# An antibody at the PH domain of insulin receptor substrate 1

A loop lysine marked this site on the PH domain of insulin receptor substrate 1 from Xenopus tropicalis. In the starting complex, aromatic and polar side chains from the heavy chain of an antibody Fv gathered around it. Every structure and every effect on binding described here came from computation rather than experiment.

Target sequence: DIKKCGYLRKQKSMRKRYFVLRCPGTRGPARLEYYENEKKFRVAEGSGGPRGVLNLEEAFGVNKRSDAKKRHLLVIYTRDGGLGVSADGEEEQDEWYQAILEVQA

Starting antibody: VH: QVQLVQSGAEVKKPGASVKVSCKASGYTFDDYSINWMRQAPGQGLEWMGWIYPDPGRTTYADKFQGRVTFTLDTSISTAYMELSRLRSDDTAVYYCARTRKDVVNPLAYWGQGTLVTVSS VL: DVVMTQSPLSLPVTLGQPASISCRSSQSLQVSPGHSALHWYLQKPGQSPQLLIKLVSNRASGVPDRFSGSGSGTDFTLKISRVEAEDVGVYYCMQGLQDPLTFGQGTKLEIK

Predicted starting complex, target first:
Amino acid sequence: DIKKCGYLRKQKSMRKRYFVLRCPGTRGPARLEYYENEKKFRVAEGSGGPRGVLNLEEAFGVNKRSDAKKRHLLVIYTRDGGLGVSADGEEEQDEWYQAILEVQA
Amino acid sequence: QVQLVQSGAEVKKPGASVKVSCKASGYTFDDYSINWMRQAPGQGLEWMGWIYPDPGRTTYADKFQGRVTFTLDTSISTAYMELSRLRSDDTAVYYCARTRKDVVNPLAYWGQGTLVTVSS
Amino acid sequence: DVVMTQSPLSLPVTLGQPASISCRSSQSLQVSPGHSALHWYLQKPGQSPQLLIKLVSNRASGVPDRFSGSGSGTDFTLKISRVEAEDVGVYYCMQGLQDPLTFGQGTKLEIK
Repeated sequence: DIKKCGYLRKQKSMRKRYFVLRCPGTRGPARLEYYENEKKFRVAEGSGGPRGVLNLEEAFGVNKRSDAKKRHLLVIYTRDGGLGVSADGEEEQDEWYQAILEVQA
Repeated sequence: QVQLVQSGAEVKKPGASVKVSCKASGYTFDDYSINWMRQAPGQGLEWMGWIYPDPGRTTYADKFQGRVTFTLDTSISTAYMELSRLRSDDTAVYYCARTRKDVVNPLAYWGQGTLVTVSS
Repeated sequence: DVVMTQSPLSLPVTLGQPASISCRSSQSLQVSPGHSALHWYLQKPGQSPQLLIKLVSNRASGVPDRFSGSGSGTDFTLKISRVEAEDVGVYYCMQGLQDPLTFGQGTKLEIK
């Protein structure tokens, strides 16, 4: 049920995390998970859970934003807060943006 | 349950420095930025910048760049704001505040404020 | 920088009557359709500011429902349906969209 996975950096902290975008289905809603790294993701499939989860059914907006400091920001807004991430380039930013929109559709 | 408790009032002379502390409790300290604002007597609120505890990343408003430094002691969940080369117009109440999340920046939790008076 | 402009700056109100405060931003604060990064604070005499309303219209925990917010884009309004004595203080709007975070000048609400 994975649509896309890979490393992104969290906004402000700039900590690199392994993100896993999951499709909606019998296993849960459309959601964006993150793990400390890819190894933690592989281990968690058997015995734990992600470091964080954002329920995309609760999101009211997903924006690509220009930030003088970051340049390739992707921000997901929810009523209880949200998640900002920084991609390494415009192509990666757009790929994640499109993938998120597809799982929300 | 989130609390931000600041250090007490300070009286300083022009040219000195002041360091204000902001001790956090009731949340995981490294997940949220600490913002600093000030308010001169009878005036409005002015944002000075933020620090994100892990890894200690900072942003300063242009007006304070070069005079202000934000630091941390994560072992005691405390943020510090140091303002140097003080002038009389730095007399203000200084606040620390935390967002609920770092996106859209609703400053939900505020310290009680620290009065810094700069006079000769 | 995003400039936030409040009106009025002084607001004398009769106890029990409605009050309305306007806030305008120099740039759109819209983050998505129907959502803007605009927040309202009340600073009661001798106290630190407290969050009243986040994201234009969402009351913070413990804030009475006589407070409501509306608006979009660049124009926003805070309303108090019936002013009570405890509502005295200075009201600020703030944009949370981008650094530097900026506040309106404040609106001092007083009971006349």

Numbering runs sequentially along each chain, without an antibody numbering scheme. Antibody residues are marked heavy or light, and unmarked residues, such as that lysine, K12, belong to the target. Each candidate was made from and compared with the best design so far, called the reference.

## The surroundings of K12

The first candidate, Y to W at heavy position 52 in CDR-H2, was predicted to diminish binding. The tyrosine had rested against K12 and S13. The variant could not be placed reliably on the target, so a poor fit of the larger ring remained only a possibility.

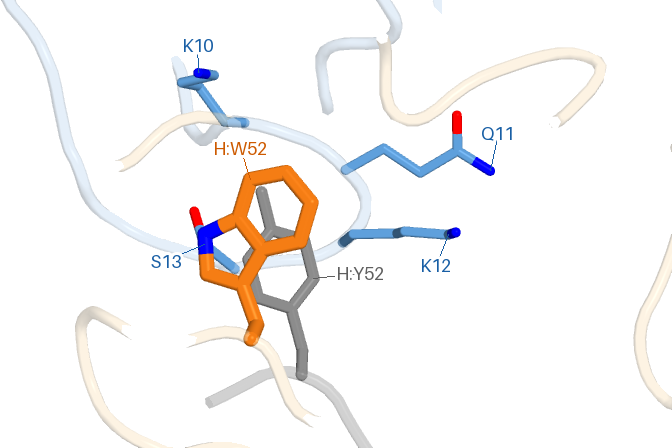
Y to W at heavy position 52, with the old side chain in gray, the new one in orange and target K10, Q11, K12 and S13 in blue. Here and below, any dashes link polar atoms that lie close in one sampled model; only those that persist from model to model count as bonds in the text.

Nearby, W to Q at heavy position 50 was computed to be unfavorable. The tryptophan had lain against K12, and no dependable structure emerged for its replacement. Glutamine probably could not supply the broad face that an aromatic ring offers to lysine.

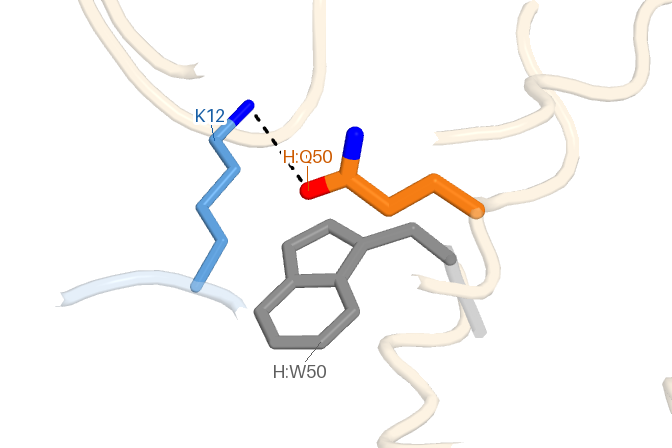
W to Q at heavy position 50, beside target K12.

In CDR-H1, S to W at heavy position 33 was also predicted to diminish binding. Serine had only grazed K12. The new binding geometry was uncertain, but there may have been too little room for tryptophan beside the lysine.

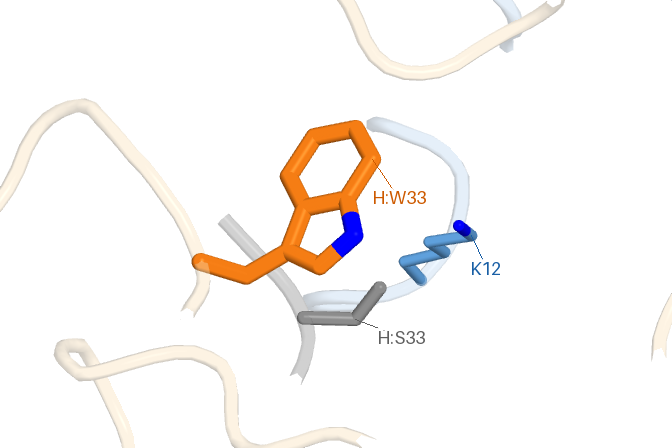
S to W at heavy position 33, beside target K12.

## The D80 loop and the basic patch around R51

The mutation K to G at heavy position 101, in CDR-H3, was predicted to boost binding greatly. Lysine had leaned on G81, whereas glycine made a hydrogen bond to D80, backbone to backbone. Heavy V103 gained a similar bond to G81, heavy D102 met L83, and heavy D31 formed a salt bridge with R51, although light S32 and light L97 lost hydrogen bonds to F60 and R65. The flexibility of glycine plausibly let the two backbones align. This candidate became the reference.

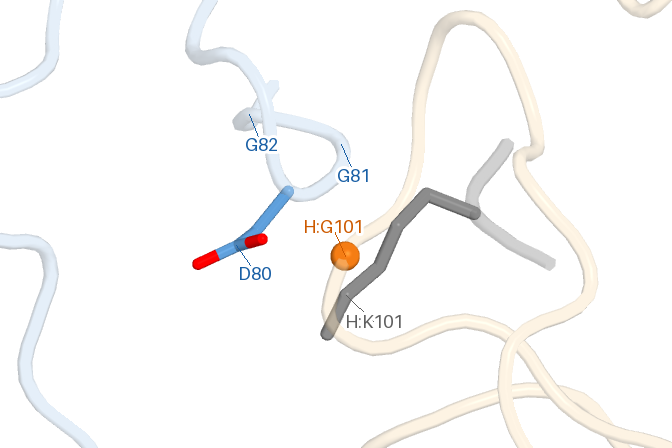
K to G at heavy position 101, with target D80, G81 and G82.

A candidate pairing D to Y at heavy position 31 with R to S at heavy position 57 was computed to be strongly unfavorable. In CDR-H1, the aspartate had formed salt bridges with K10 and R51 and a hydrogen bond with Y34. In CDR-H2, the arginine had bonded to the K12 backbone and lain against M14. No trustworthy structure showed what replaced these contacts, and neither mutation could be blamed alone.

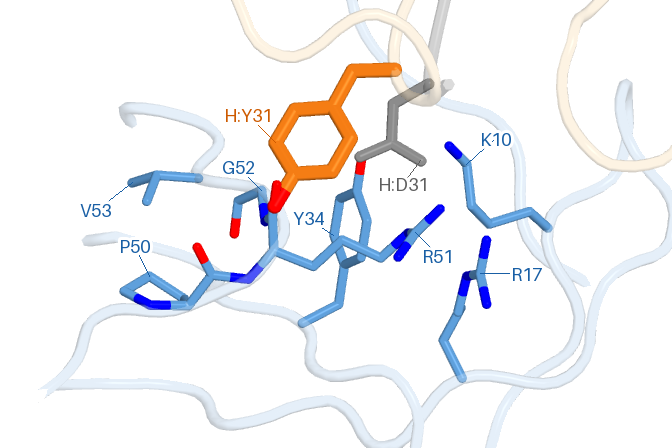
D to Y at heavy position 31, laid onto the reference pose near target K10, Y34 and R51.

On its own, D to N at heavy position 31 was predicted to diminish binding. Asparagine made a hydrogen bond to the R51 backbone but gave up the salt bridges and the contact with Y34. In this reference, the neutral amide apparently did not repay what was lost.

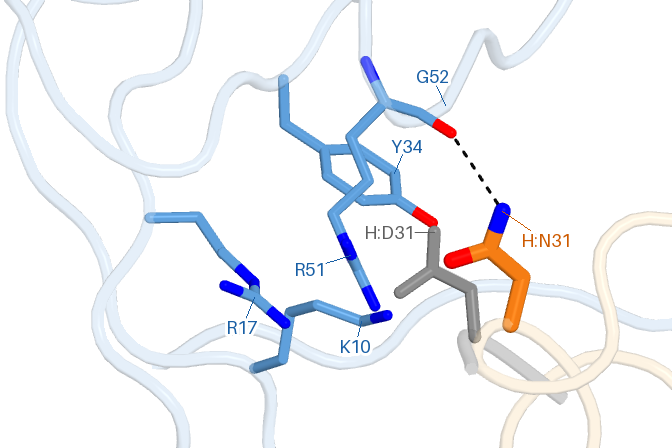
D to N at heavy position 31, with target K10, R17, Y34 and R51.

Changing R to L at heavy position 100, in CDR-H3, left predicted binding about the same. Leucine still touched D80 but could not keep arginine's salt bridge to it. Elsewhere, heavy S33 and heavy D102 lost hydrogen bonds to K12 and G82, and heavy R57 approached the like charges of K69 and R71. The contacts did not explain why this cost so little. The reference was retained.

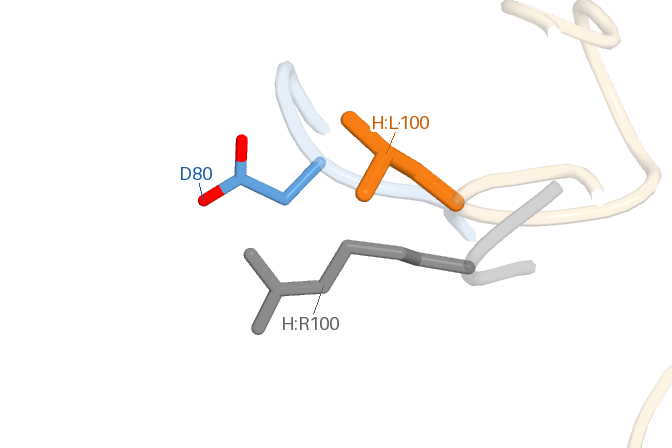
R to L at heavy position 100 beside target D80, with the old antibody laid onto the new pose.

## The hydrophobic surface around Y77 and F60

At heavy position 103 in CDR-H3, V to I was computed to be highly unfavorable. Valine had fitted against V75, Y77 and G82 while its backbone bonded to G81. Isoleucine kept V75 and Y77 but lost both glycines, and heavy D102 parted from L83. One extra methylene group seemed enough to pry the loops apart, a loss that a new bond from heavy G101 to K12 did not offset.

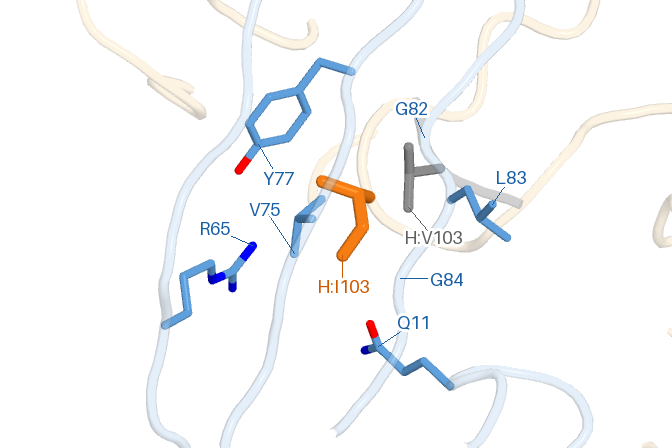
V to I at heavy position 103, with target V75, Y77, G82 and L83.

In CDR-L2, L to V at light position 55 was predicted to diminish binding. Both side chains touched F60 and R79, so the local contacts offered no explanation. Heavy-chain contacts with R51, K12 and R15 were lost, suggesting that the shorter side chain shifted how the whole antibody sat.

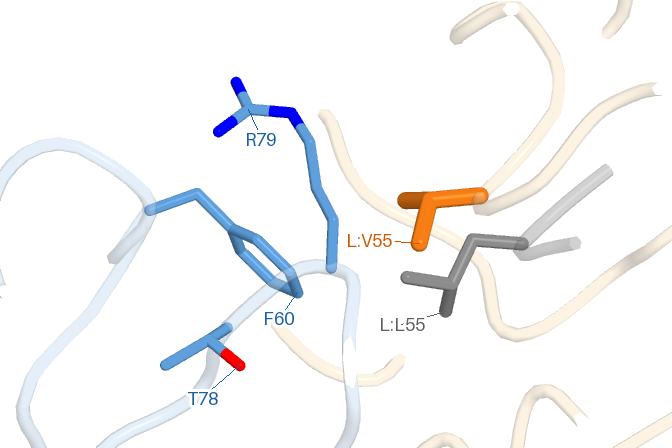
L to V at light position 55, with target F60, T78 and R79.

## The charged contacts at R15, R51 and D80

Together, D to H at heavy position 54 and P to W at heavy position 55 were predicted to diminish binding sharply. In this stretch of CDR-H2, the aspartate had formed salt bridges with R15, R17 and R51, and the proline had nestled against S13 and R15. The variant's placement was unresolved. Lost charge, added bulk or an altered loop shape could each have contributed.

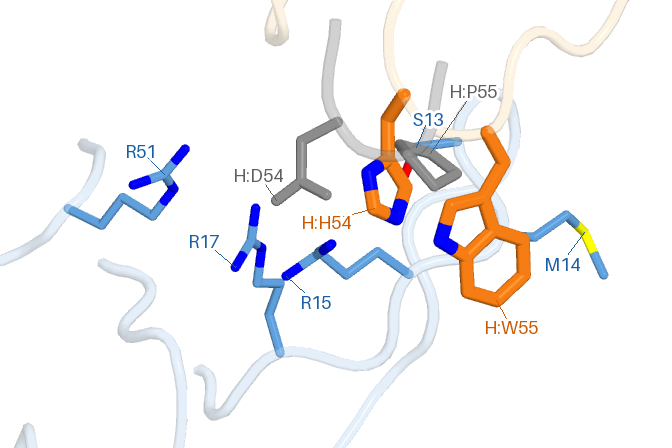
D to H at heavy position 54 and P to W at heavy position 55, with target S13, R15, R17 and R51.

The single mutation D to G at heavy position 54 was computed to be roughly neutral. Glycine scarcely reached R15, the salt bridges disappeared, and heavy Y52 lost a hydrogen bond to K10. Exposed ion pairs often yield little net energy because water competes for the charges. Loss of this charge was therefore unlikely to explain the preceding result by itself. The reference kept its aspartate.

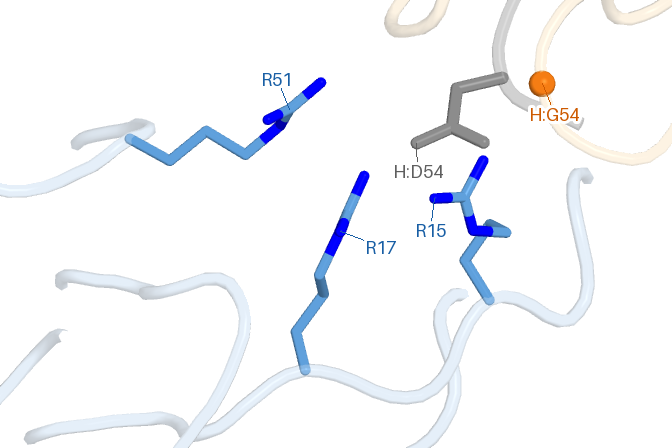
D to G at heavy position 54, facing target R15, R17 and R51.

Combining D to N at heavy position 31 with R to L at heavy position 100 was predicted to boost binding. Asparagine exchanged the aspartate's salt bridges for hydrogen bonds to the backbone and side chain of R51. Leucine stayed against D80 without a salt bridge, and light K54, in the framework, gained a hydrogen bond to the R79 backbone. Separately, these mutations had been unfavorable and neutral, so the benefit appeared to depend on the pair, perhaps through a small reseating of the antibody. Both entered the reference.

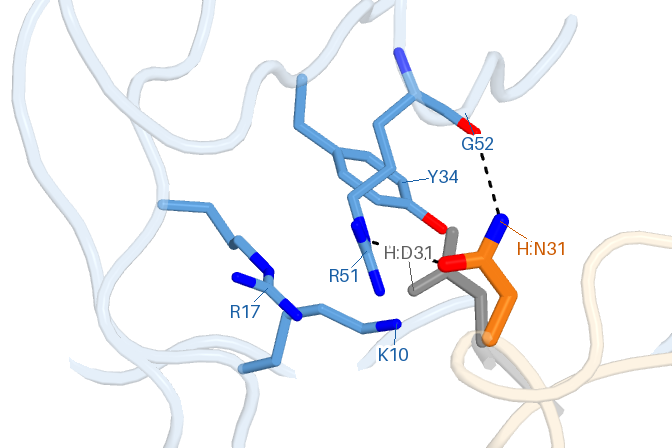
D to N at heavy position 31 in the paired candidate, with target K10, Y34, R51 and G52.

## The S13 loop and the flanks of the site

For R to W at heavy position 57, the computed effect was strongly unfavorable. Arginine had bonded to the backbones of Q11 and K12 and rested on M14, whereas tryptophan touched S13 and bonded to its backbone. Heavy S33 also lost its bond to K12, and heavy D102 its salt bridge to K10. A rigid indole probably could not match arginine's reach and spread of hydrogen bond donors.

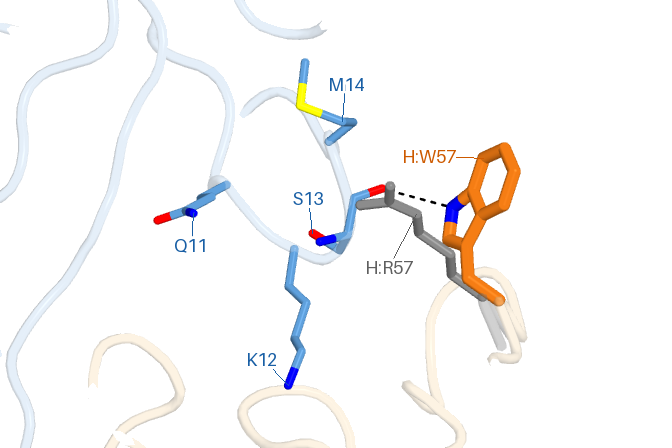
R to W at heavy position 57, with target Q11, K12, S13 and M14.

Another candidate joined D to W at heavy position 30 with H to L at light position 35 and was predicted to diminish binding. In CDR-H1, tryptophan lay against R51 where aspartate had made a salt bridge. In CDR-L1, leucine met Y77 where histidine had met F60, and light V31 also lost touch with F60. Either the missing charge or the uncovering of F60 might have been responsible.

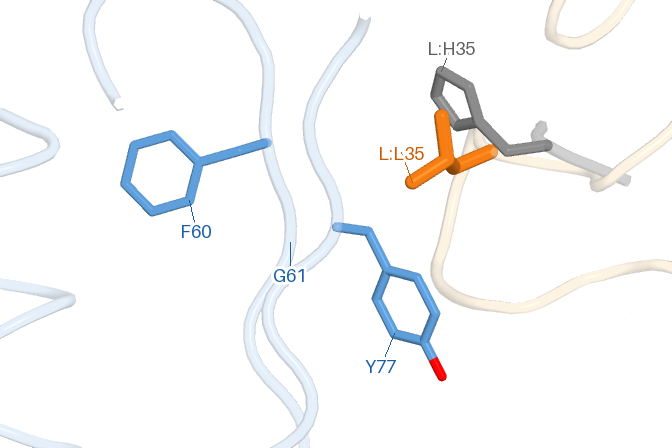
H to L at light position 35, with target F60, G61 and Y77.

The mutation P to S at heavy position 55 was computed to be favorable. Proline had touched S13 and R15, while serine stayed against S13 and added a hydrogen bond to its backbone. Neighboring heavy D54 traded salt bridges with R15 and R51 for one with K10 and for hydrogen bonds to S13 and R15. A small polar residue, free of proline's ring, may have let CDR-H2 follow the target loop more closely. The serine was carried forward.

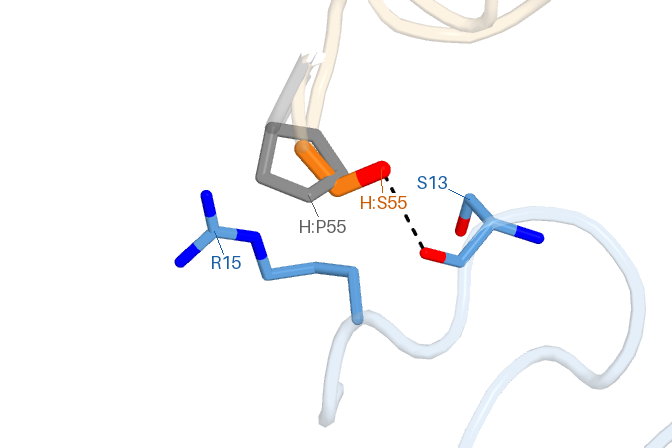
P to S at heavy position 55, with target S13 and R15.

With T to W at heavy position 28, in CDR-H1, predicted binding was essentially unchanged. Threonine had only brushed R51, whereas tryptophan settled against it, and the backbone of heavy N31 gained a hydrogen bond to K10. Extra contact at this edge apparently added little, and the mutation was not kept.

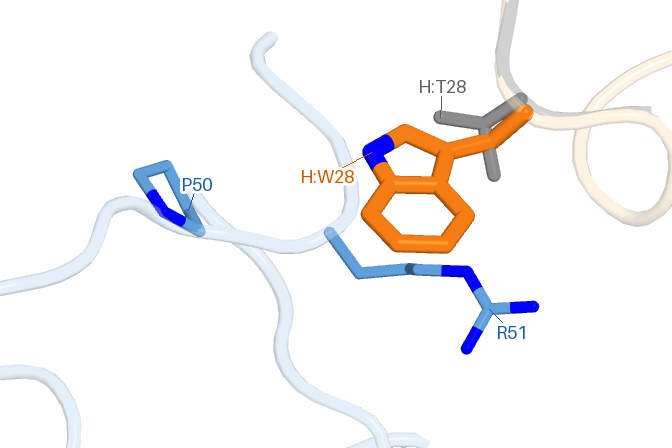
T to W at heavy position 28, beside target P50 and R51.

## The interface as a whole

The best design carried D to N at position 31, P to S at position 55, R to L at position 100 and K to G at position 101, all in the heavy chain. Together they were predicted to boost binding greatly over the start, and the interface was modelled with confidence.

Final antibody: VH: QVQLVQSGAEVKKPGASVKVSCKASGYTFDNYSINWMRQAPGQGLEWMGWIYPDSGRTTYADKFQGRVTFTLDTSISTAYMELSRLRSDDTAVYYCARTLGDVVNPLAYWGQGTLVTVSS VL: DVVMTQSPLSLPVTLGQPASISCRSSQSLQVSPGHSALHWYLQKPGQSPQLLIKLVSNRASGVPDRFSGSGSGTDFTLKISRVEAEDVGVYYCMQGLQDPLTFGQGTKLEIK

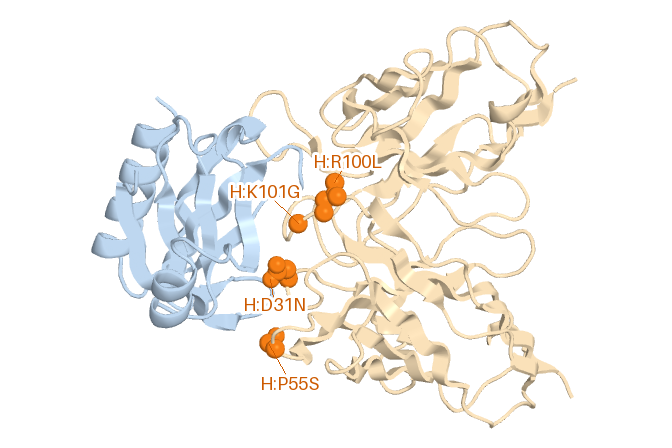
The whole final complex, with the target in pale blue, the antibody in pale orange and side chains that differ from the start as orange spheres.

The predictions favored a binder that closely followed the K12 and D80 loops. Around K12, they preferred the aromatic faces of heavy W50 and heavy Y52, a small serine at heavy positions 33 and 55, and heavy R57 reaching the target backbone. Along D80 to G82, they favored backbone pairing, with glycine at heavy position 101 and valine at heavy position 103. The light chain covered F60, where leucine suited light position 55 better than valine.

Charge mattered less consistently than the basic patch suggested. Heavy D54 could give way to glycine at little computed cost, and neutral residues at heavy positions 31 and 100 were favored only together. The predictions argued most clearly against added bulk beside the two target loops, whether a new tryptophan near K12 or merely an isoleucine beside G82.